Researcher: A serine at the tip of a helix stands out among the hydrophobic side chains of this site, on an anti-sigma factor antagonist from Pseudonocardia.

The target sequence is: MIHGTEHTGADGRAPVVPCPDILRVEVSESRPGVLVLSPVGEVDGASADVLRRAARDAVAATPRCLVVDLGRLTFCGSTGLVVLMDTRRDAEAAGVRFGTADGPPIVRRVLEITQLGPVLRHRETLDAALQELDA

The starting nanobody is: EVQLVESGGRLVRTGGSLRLSCAASGLISPDYLLSWFRQAPGKEREVVADIFEAYGKTWHADFVKGRFTISRDNAKNTVYLQMNSLKPEDTAVYYCARFELRPDGVDTHWGQGTQVTVSS

Structure prediction before any mutation:
């Protein structure tokens, strides 16, 4: 219940909070061992932890491949880019092949300008990213 | 309007060190990244290192890892590239660039470049 019970220490019963208003992350398994994270909404300083936690959980599951589908983002600021870079590093250390796919024009332009596309193994479509990583 | 001024490029011997500076003025946006690029004659411009507003997170290209370090001094609005163990293939014009990220676009600002020459 979301009732206003005065809640304190020992029991630790915190209310369950739904997904943040501006970002949620959908997780799917396109085939065994191939996870797809699909953030929906905006990644900024206030919401980046939502993506970071989902990415950490996905890597900890040690799939063969992890792809972040950027196609339903409407914005990705510098905190989001840092999360993606950290996720790639963690995935590689865990033996998980990592890639990113799609994205709105602003995200794609930032990846092109900074040349982070190759770093994040970015492909224009989810299908292309999956073919490259799970070939 | 944002202006970027690079400095510190000069002639050095192989194995030497340099520190490049990129001083920024007119800063407005809090959500940004700064990058060092380099371009050697006849080659495409390539990213050397990035520093992100988010926690000062950094990234370095593999060809400079362990030798170059990007850093910043927020009090001076200045970003640095410390370059150690220089090789002749590091000879290039080095540019800093600032990318300000907004939902409606990316504002990009370039410095004029500073020449680094590494002699054998």
């Amino acid at each position: 219940m979301i009732h206003g019970t005065e809640h304190t220490g020992a029991d630790g019963r915190a209310p369950v909070v739904p997904c943040p208003d501006i970002l949620r992350v959908e997780v799917s398994e396109s085939r065994p061992g191939v996870l797809v994270l699909s953030p929906v909404g905006e990644v900024d300083g206030a919401s980046a932890d939502v993506l970071r936690r989902a990415a950490r959980d996905a890597v900890a599951a040690t799939p063969r491949c992890l792809v972040v589908d950027l196609g339903r983002l409407t914005f990705c600021g510098s905190t989001g880019l840092v999360v993606l870079m950290d996720t790639r590093r963690d995935a590689e250390a865990a033996g998980v092949r990592f890639g990113t796919a799609d994205g709105p024009p602003i995200v794609r332009r930032v990846l092109e300008i900074t040349q982070l596309g190759p770093v994040l193994r970015h492909r224009e479509t989810l299908d292309a990213a999956l073919q490259e990583l799970d070939a | 309007e944002v202006q970027l001024v690079e400095s510190g490029g000069r002639l050095v011997r192989t194995g030497g060190s340099l520190r490049l500076s990129c001083a920024a003025s007119g800063l407005i946006s809090p959500d940004y990244l700064l990058s060092w690029f380099r371009q050697a004659p006849g080659k495409e411009r390539e990213v050397v290192a990035d520093i992100f507003e988010a926690y000062g997170k950094t990234w370095h290209a593999d060809f400079v890892k362990g030798r170059f370090t990007i850093s910043r001094d927020n009090a001076k609005n200045t970003v640095y590239l410390q370059m150690n163990s220089l090789k002749p293939e590091d000879t290039a014009v080095y540019y800093c660039a600032r990318f300000e990220l907004r939902p409606d676009g990316v504002d990009t600002h370039w410095g004029q470049g500073t020449q680094v020459t590494v002699s054998s």

How should I read the comparisons?

Modeller: Every structure and binding outcome here comes from computation rather than experiment. Each step is compared with the baseline, the best design so far. Numbering runs sequentially along each chain, with no antibody scheme, and that target serine is S78.

Researcher: I need a binder at least as good as the baseline. Does F52Q, in CDR2, clear that bar?

Modeller: No, it is predicted to fall short. Binder F52 rests against target S78, L81, V82, M85 and L116, while the glutamine variant has no reliable pose. A polar amide probably suits this largely hydrophobic patch poorly.

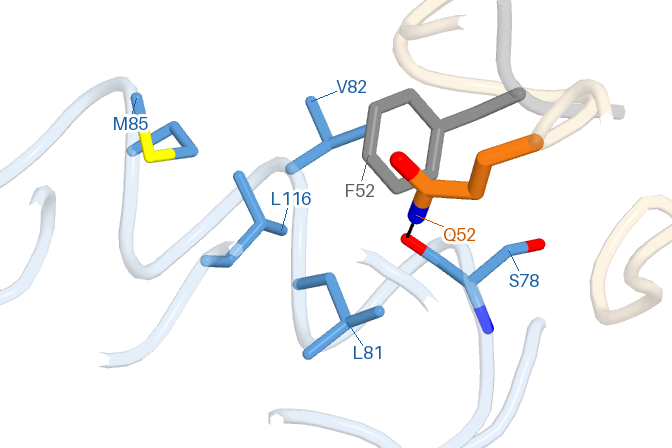
F52Q, with the old side chain gray, the new one orange, and target S78, L81, V82, M85 and L116 blue. In every panel, a dashed line is a polar contact in that particular model; the text goes by what most predictions agree on, which may be fewer bonds.

Researcher: Is binding preserved with K57I, also in CDR2?

Modeller: Yes, predicted binding is essentially preserved. Isoleucine keeps the lysine's contact with target V82 but loses its salt bridge to D86, suggesting that the bridge is dispensable. With no gain, the baseline keeps K57.

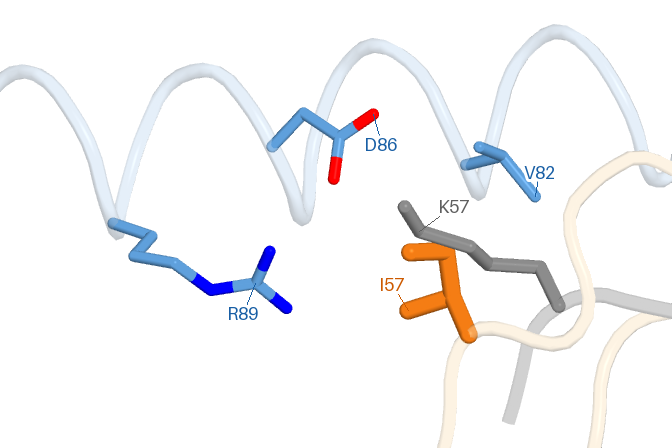
K57I beside target V82, D86 and R89.

Researcher: What happens to binding with F52L?

Modeller: Predicted binding decreases, and the nanobody cannot be placed with confidence. Leucine is hydrophobic too, so the patch around target L81 and V82 may need the ring's broad, flat shape.

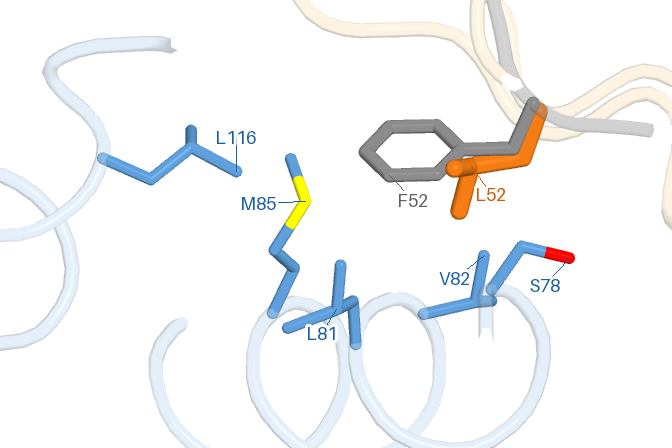
F52L laid onto the earlier pose, with target S78, L81, V82, M85 and L116.

Researcher: Should F99D, in CDR3, bind worse than the baseline?

Modeller: Yes, it is expected to bind worse. Binder F99 lies against target I113 and T114, and no dependable pose emerges with aspartate. Trading that packing for a charge beside isoleucine is probably costly.

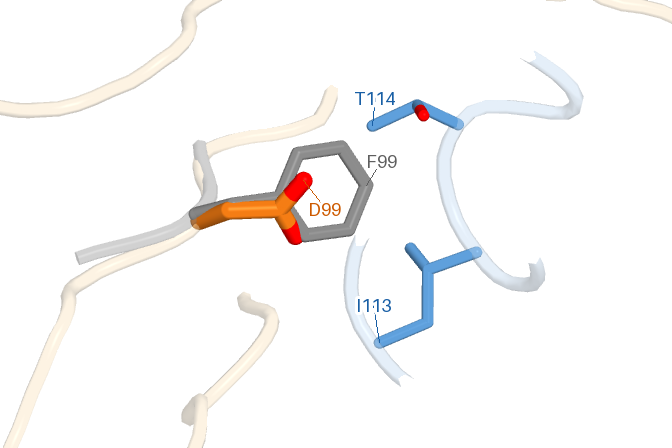
F99D laid onto the earlier pose, with target I113 and T114.

Researcher: Does F52V, together with R102I in CDR3, at least match the baseline?

Modeller: No, the pair falls short in the prediction, and its placement is uncertain. Binder R102 only grazes target F75 and I106, so losing the F52 ring is the likelier cause, but this step cannot separate the substitutions.

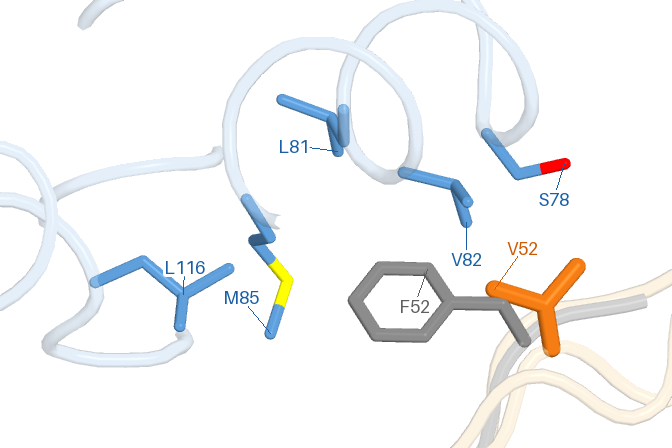
F52V laid onto the earlier pose, with target S78, L81, V82, M85 and L116.

Researcher: Does binding hold up with F52W?

Modeller: No, modelled binding is reduced, with no trustworthy pose. Tryptophan is still aromatic, but may be too bulky for the place phenylalanine occupies against the target helix.

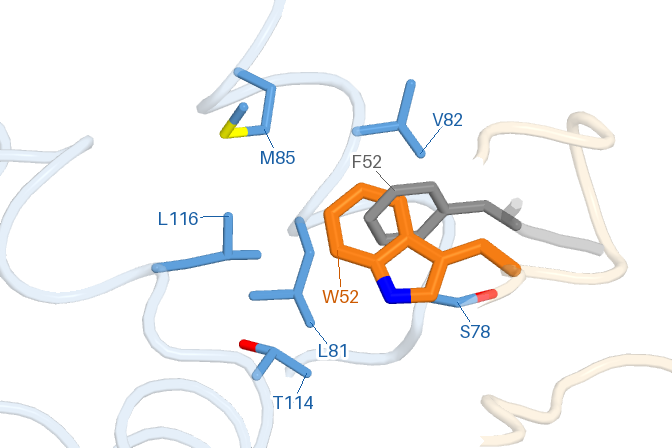
F52W among target S78, L81, V82, M85, T114 and L116.

Researcher: What does D31S, in CDR1, do to binding?

Modeller: Computed binding decreases. Binder D31 hydrogen-bonds to the side chain and backbone of target S78, and the serine variant has no settled pose. A carboxylate often suits the start of a helix, and a shorter, neutral serine probably cannot stand in.

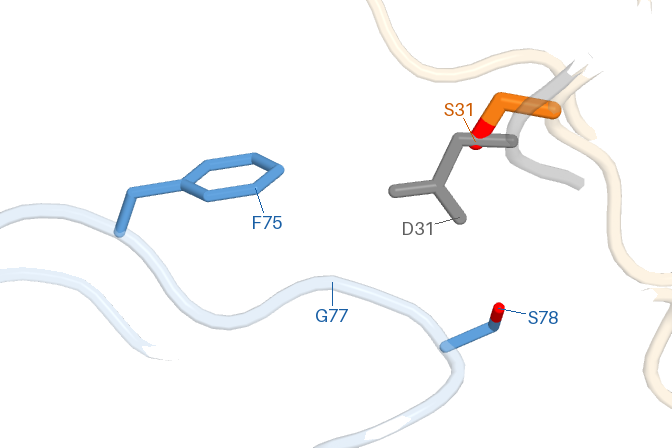
D31S laid onto the earlier pose, with target F75, G77 and S78.

Researcher: Should I expect L101F, in CDR3, to bind worse?

Modeller: No, it is predicted to bind better. Phenylalanine keeps the leucine's contacts with target G77, S78 and V110 and also reaches F75 and L81. The ring seems to fill this space more fully, although binder P103 loses its contact with target F75. L101F joins the baseline.

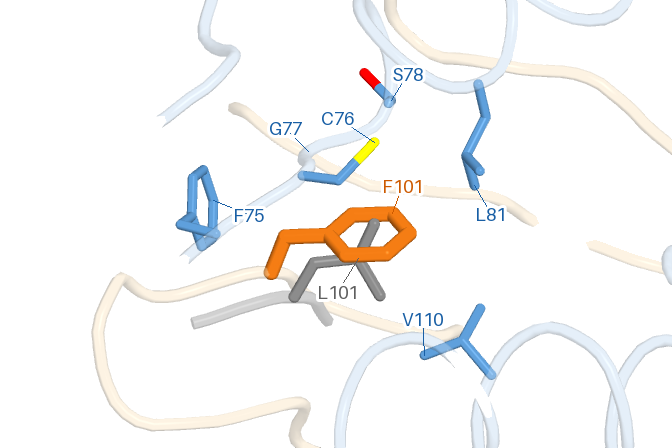
L101F among target F75, C76, G77, S78, L81 and V110.

Researcher: Does D31S with its CDR1 neighbour Y32D clear the new bar?

Modeller: No, it is predicted to fall far short, with no reliable pose. The pair removes the aspartate that bonds to target S78 and a tyrosine that just brushes it. D31S alone hurts the starting design, but each substitution's share here is unclear.

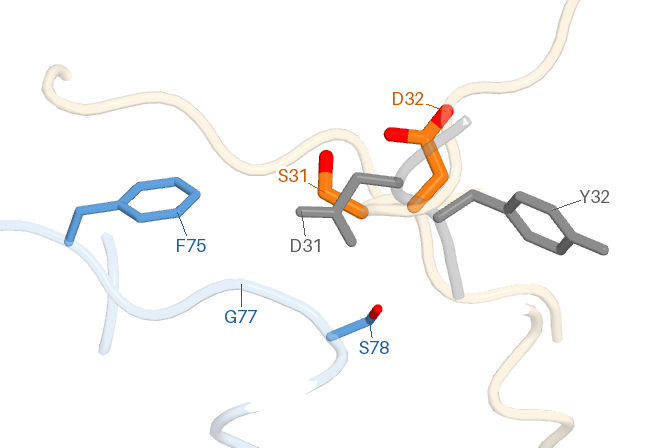
D31S and Y32D laid onto the earlier pose, with target F75, G77 and S78.

Researcher: Is binding preserved with A54M, in CDR2?

Modeller: No, predicted binding is greatly reduced. Either side chain touches target T79, and the variant even adds contacts from binder V47 to target Q115 and binder F52 to target S78. The contacts do not explain this loss.

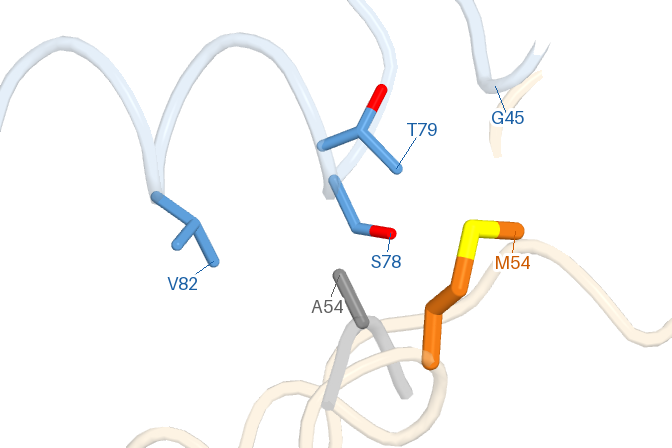
A54M beside target G45, S78, T79 and V82.

Researcher: What happens if I introduce L33N, in CDR1?

Modeller: Modelled binding decreases. Leucine leans on target T114, whereas asparagine meets target S78 in a different pose. The leucine may help set the nanobody's orientation.

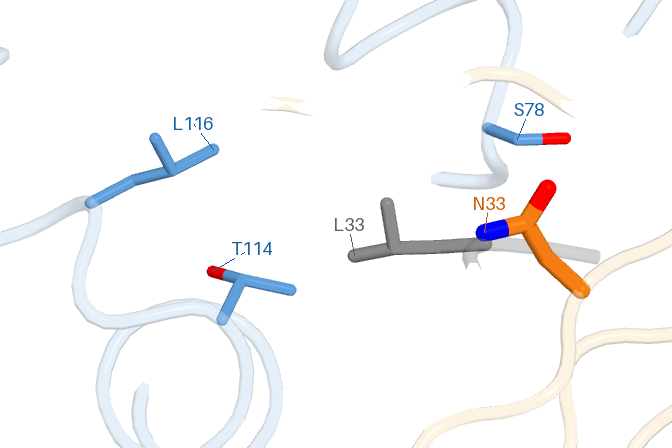
L33N with target S78, T114 and L116.

Researcher: Should F52V alone bind worse than the baseline?

Modeller: Yes, far worse by prediction. In this baseline, binder F52 covers target L81 and V82, and valine leaves the pose unresolved. It is probably too short to replace the ring, and here it does harm without R102I.

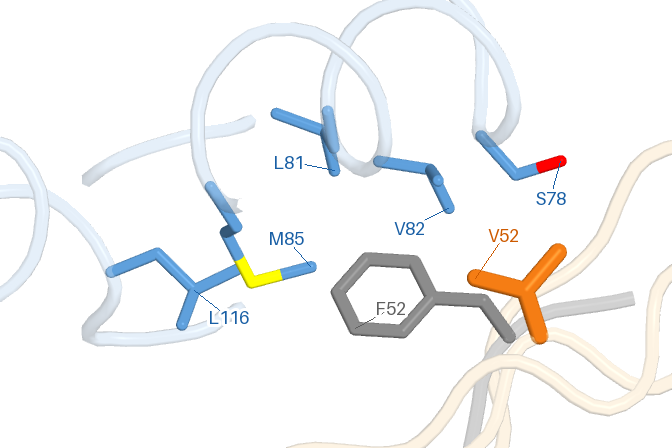
F52V with target S78, L81, V82, M85 and L116.

Researcher: Is Y32L at least as good as the baseline?

Modeller: No, it is expected to fall short. The tyrosine only skims target S78, yet with leucine the pose changes and this position makes no consistent contact. Binder Y32 may support the shape of CDR1, though its target contacts cannot show that.

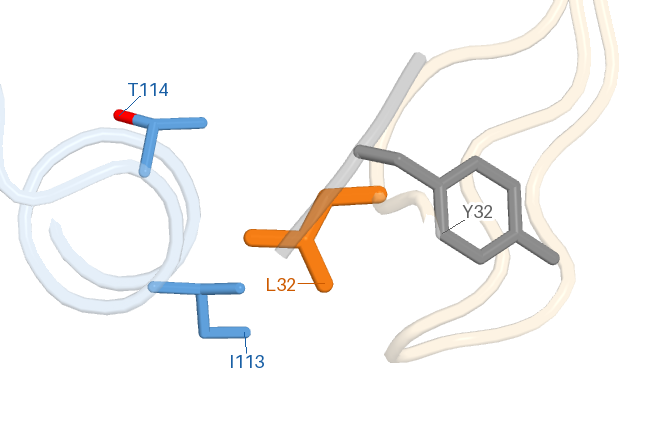
Y32L with the old binder laid onto the new pose, beside target I113 and T114.

Researcher: Is binding preserved with D50I, in CDR2?

Modeller: Preserved and greatly improved, in the prediction. Aspartate hardly reaches target L116, while isoleucine packs against it, plausibly replacing an awkward charge with a hydrophobic partner. Binder V47 gains packing and a backbone hydrogen bond with target Q115, and binder V106 meets target I113, though binder A54 leaves target T79. D50I is carried forward with L101F.

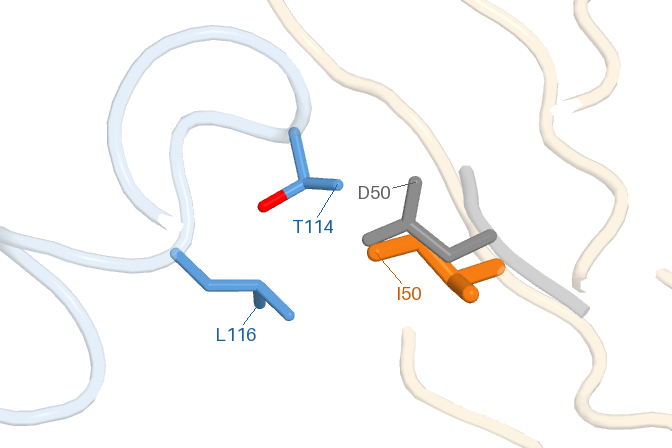
D50I beside target T114 and L116.

Researcher: What happens to binding with F52H?

Modeller: Predicted binding decreases. Histidine keeps the contact with target V82, touches and hydrogen-bonds to S78, and gives up L81. Binder L33 and Y55 pick up target S78 and T79 respectively, while binder F37 loses target T114. The new contacts apparently cannot make up for a less hydrophobic ring.

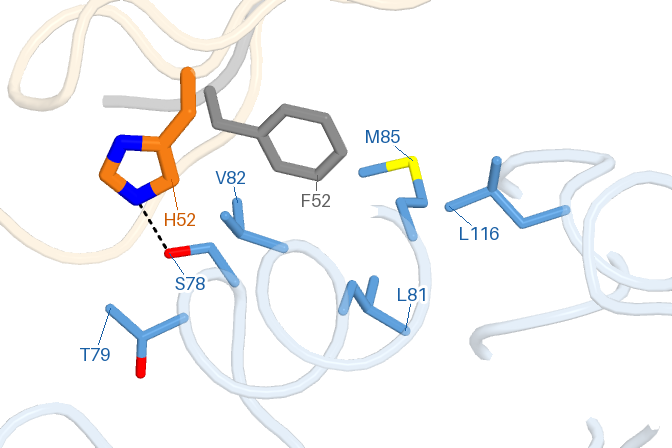
F52H among target S78, T79, L81, V82, M85 and L116.

Researcher: Should V106A with T108E, both in CDR3, bind worse?

Modeller: No, the pair is predicted to bind better, and it joins the baseline. Binder position 106 trades packing on target V110 and I113 for packing and a backbone hydrogen bond with target R109. Binder T108 scarcely meets target I113, whereas E108 rests on it and forms a salt bridge with target R109. Binder P103 regains target F75, and binder F37 loses target T114. Engaging the arginine may explain the gain, but neither substitution can be credited alone.

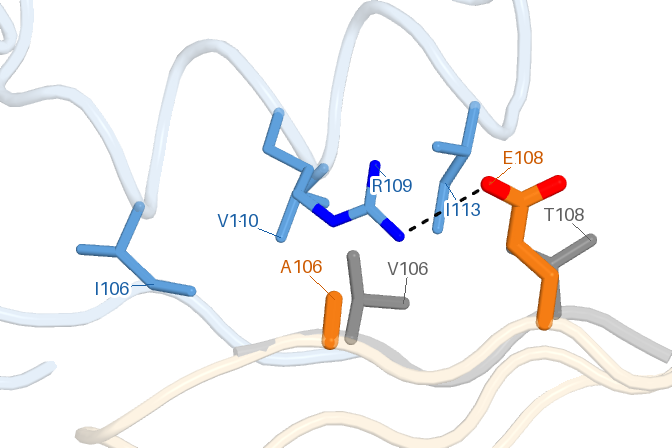
V106A and T108E beside target I106, R109, V110 and I113.

Researcher: Which design ranks highest overall?

Modeller: The one carrying D50I, L101F, V106A and T108E. It has a confidently modelled interface and is predicted to bind far better than the start.

Its sequence is: EVQLVESGGRLVRTGGSLRLSCAASGLISPDYLLSWFRQAPGKEREVVAIIFEAYGKTWHADFVKGRFTISRDNAKNTVYLQMNSLKPEDTAVYYCARFEFRPDGADEHWGQGTQVTVSS

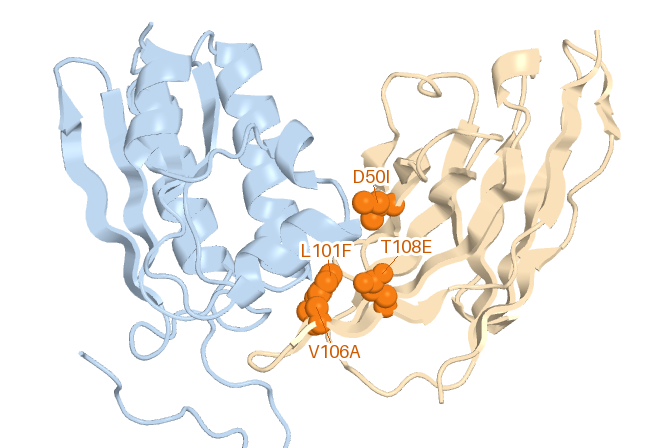
The whole final complex, with the target pale blue, the binder pale orange and the side chains that differ from the start as orange spheres.

Researcher: So what does this target want from a binder?

Modeller: The predictions favor well-fitted hydrophobic side chains: binder F52 on target L81, V82 and M85, binder I50 on target L116, binder F99 on target I113 and T114, and binder F101 between target F75 and V110. Binder W59 extends that surface and the framework holds target Q115, though no step tests either.

Among polar contacts, they favor aspartate at binder 31 for target S78, and alanine at 106 together with glutamate at 108 for target R109. The salt bridge from binder K57 appears optional.

They argue against replacing binder F52, where aliphatic, polar and larger aromatic residues all fare worse. They also disfavor aspartate at binder 50 or 99, methionine at 54, and giving up Y32 or L33 in CDR1.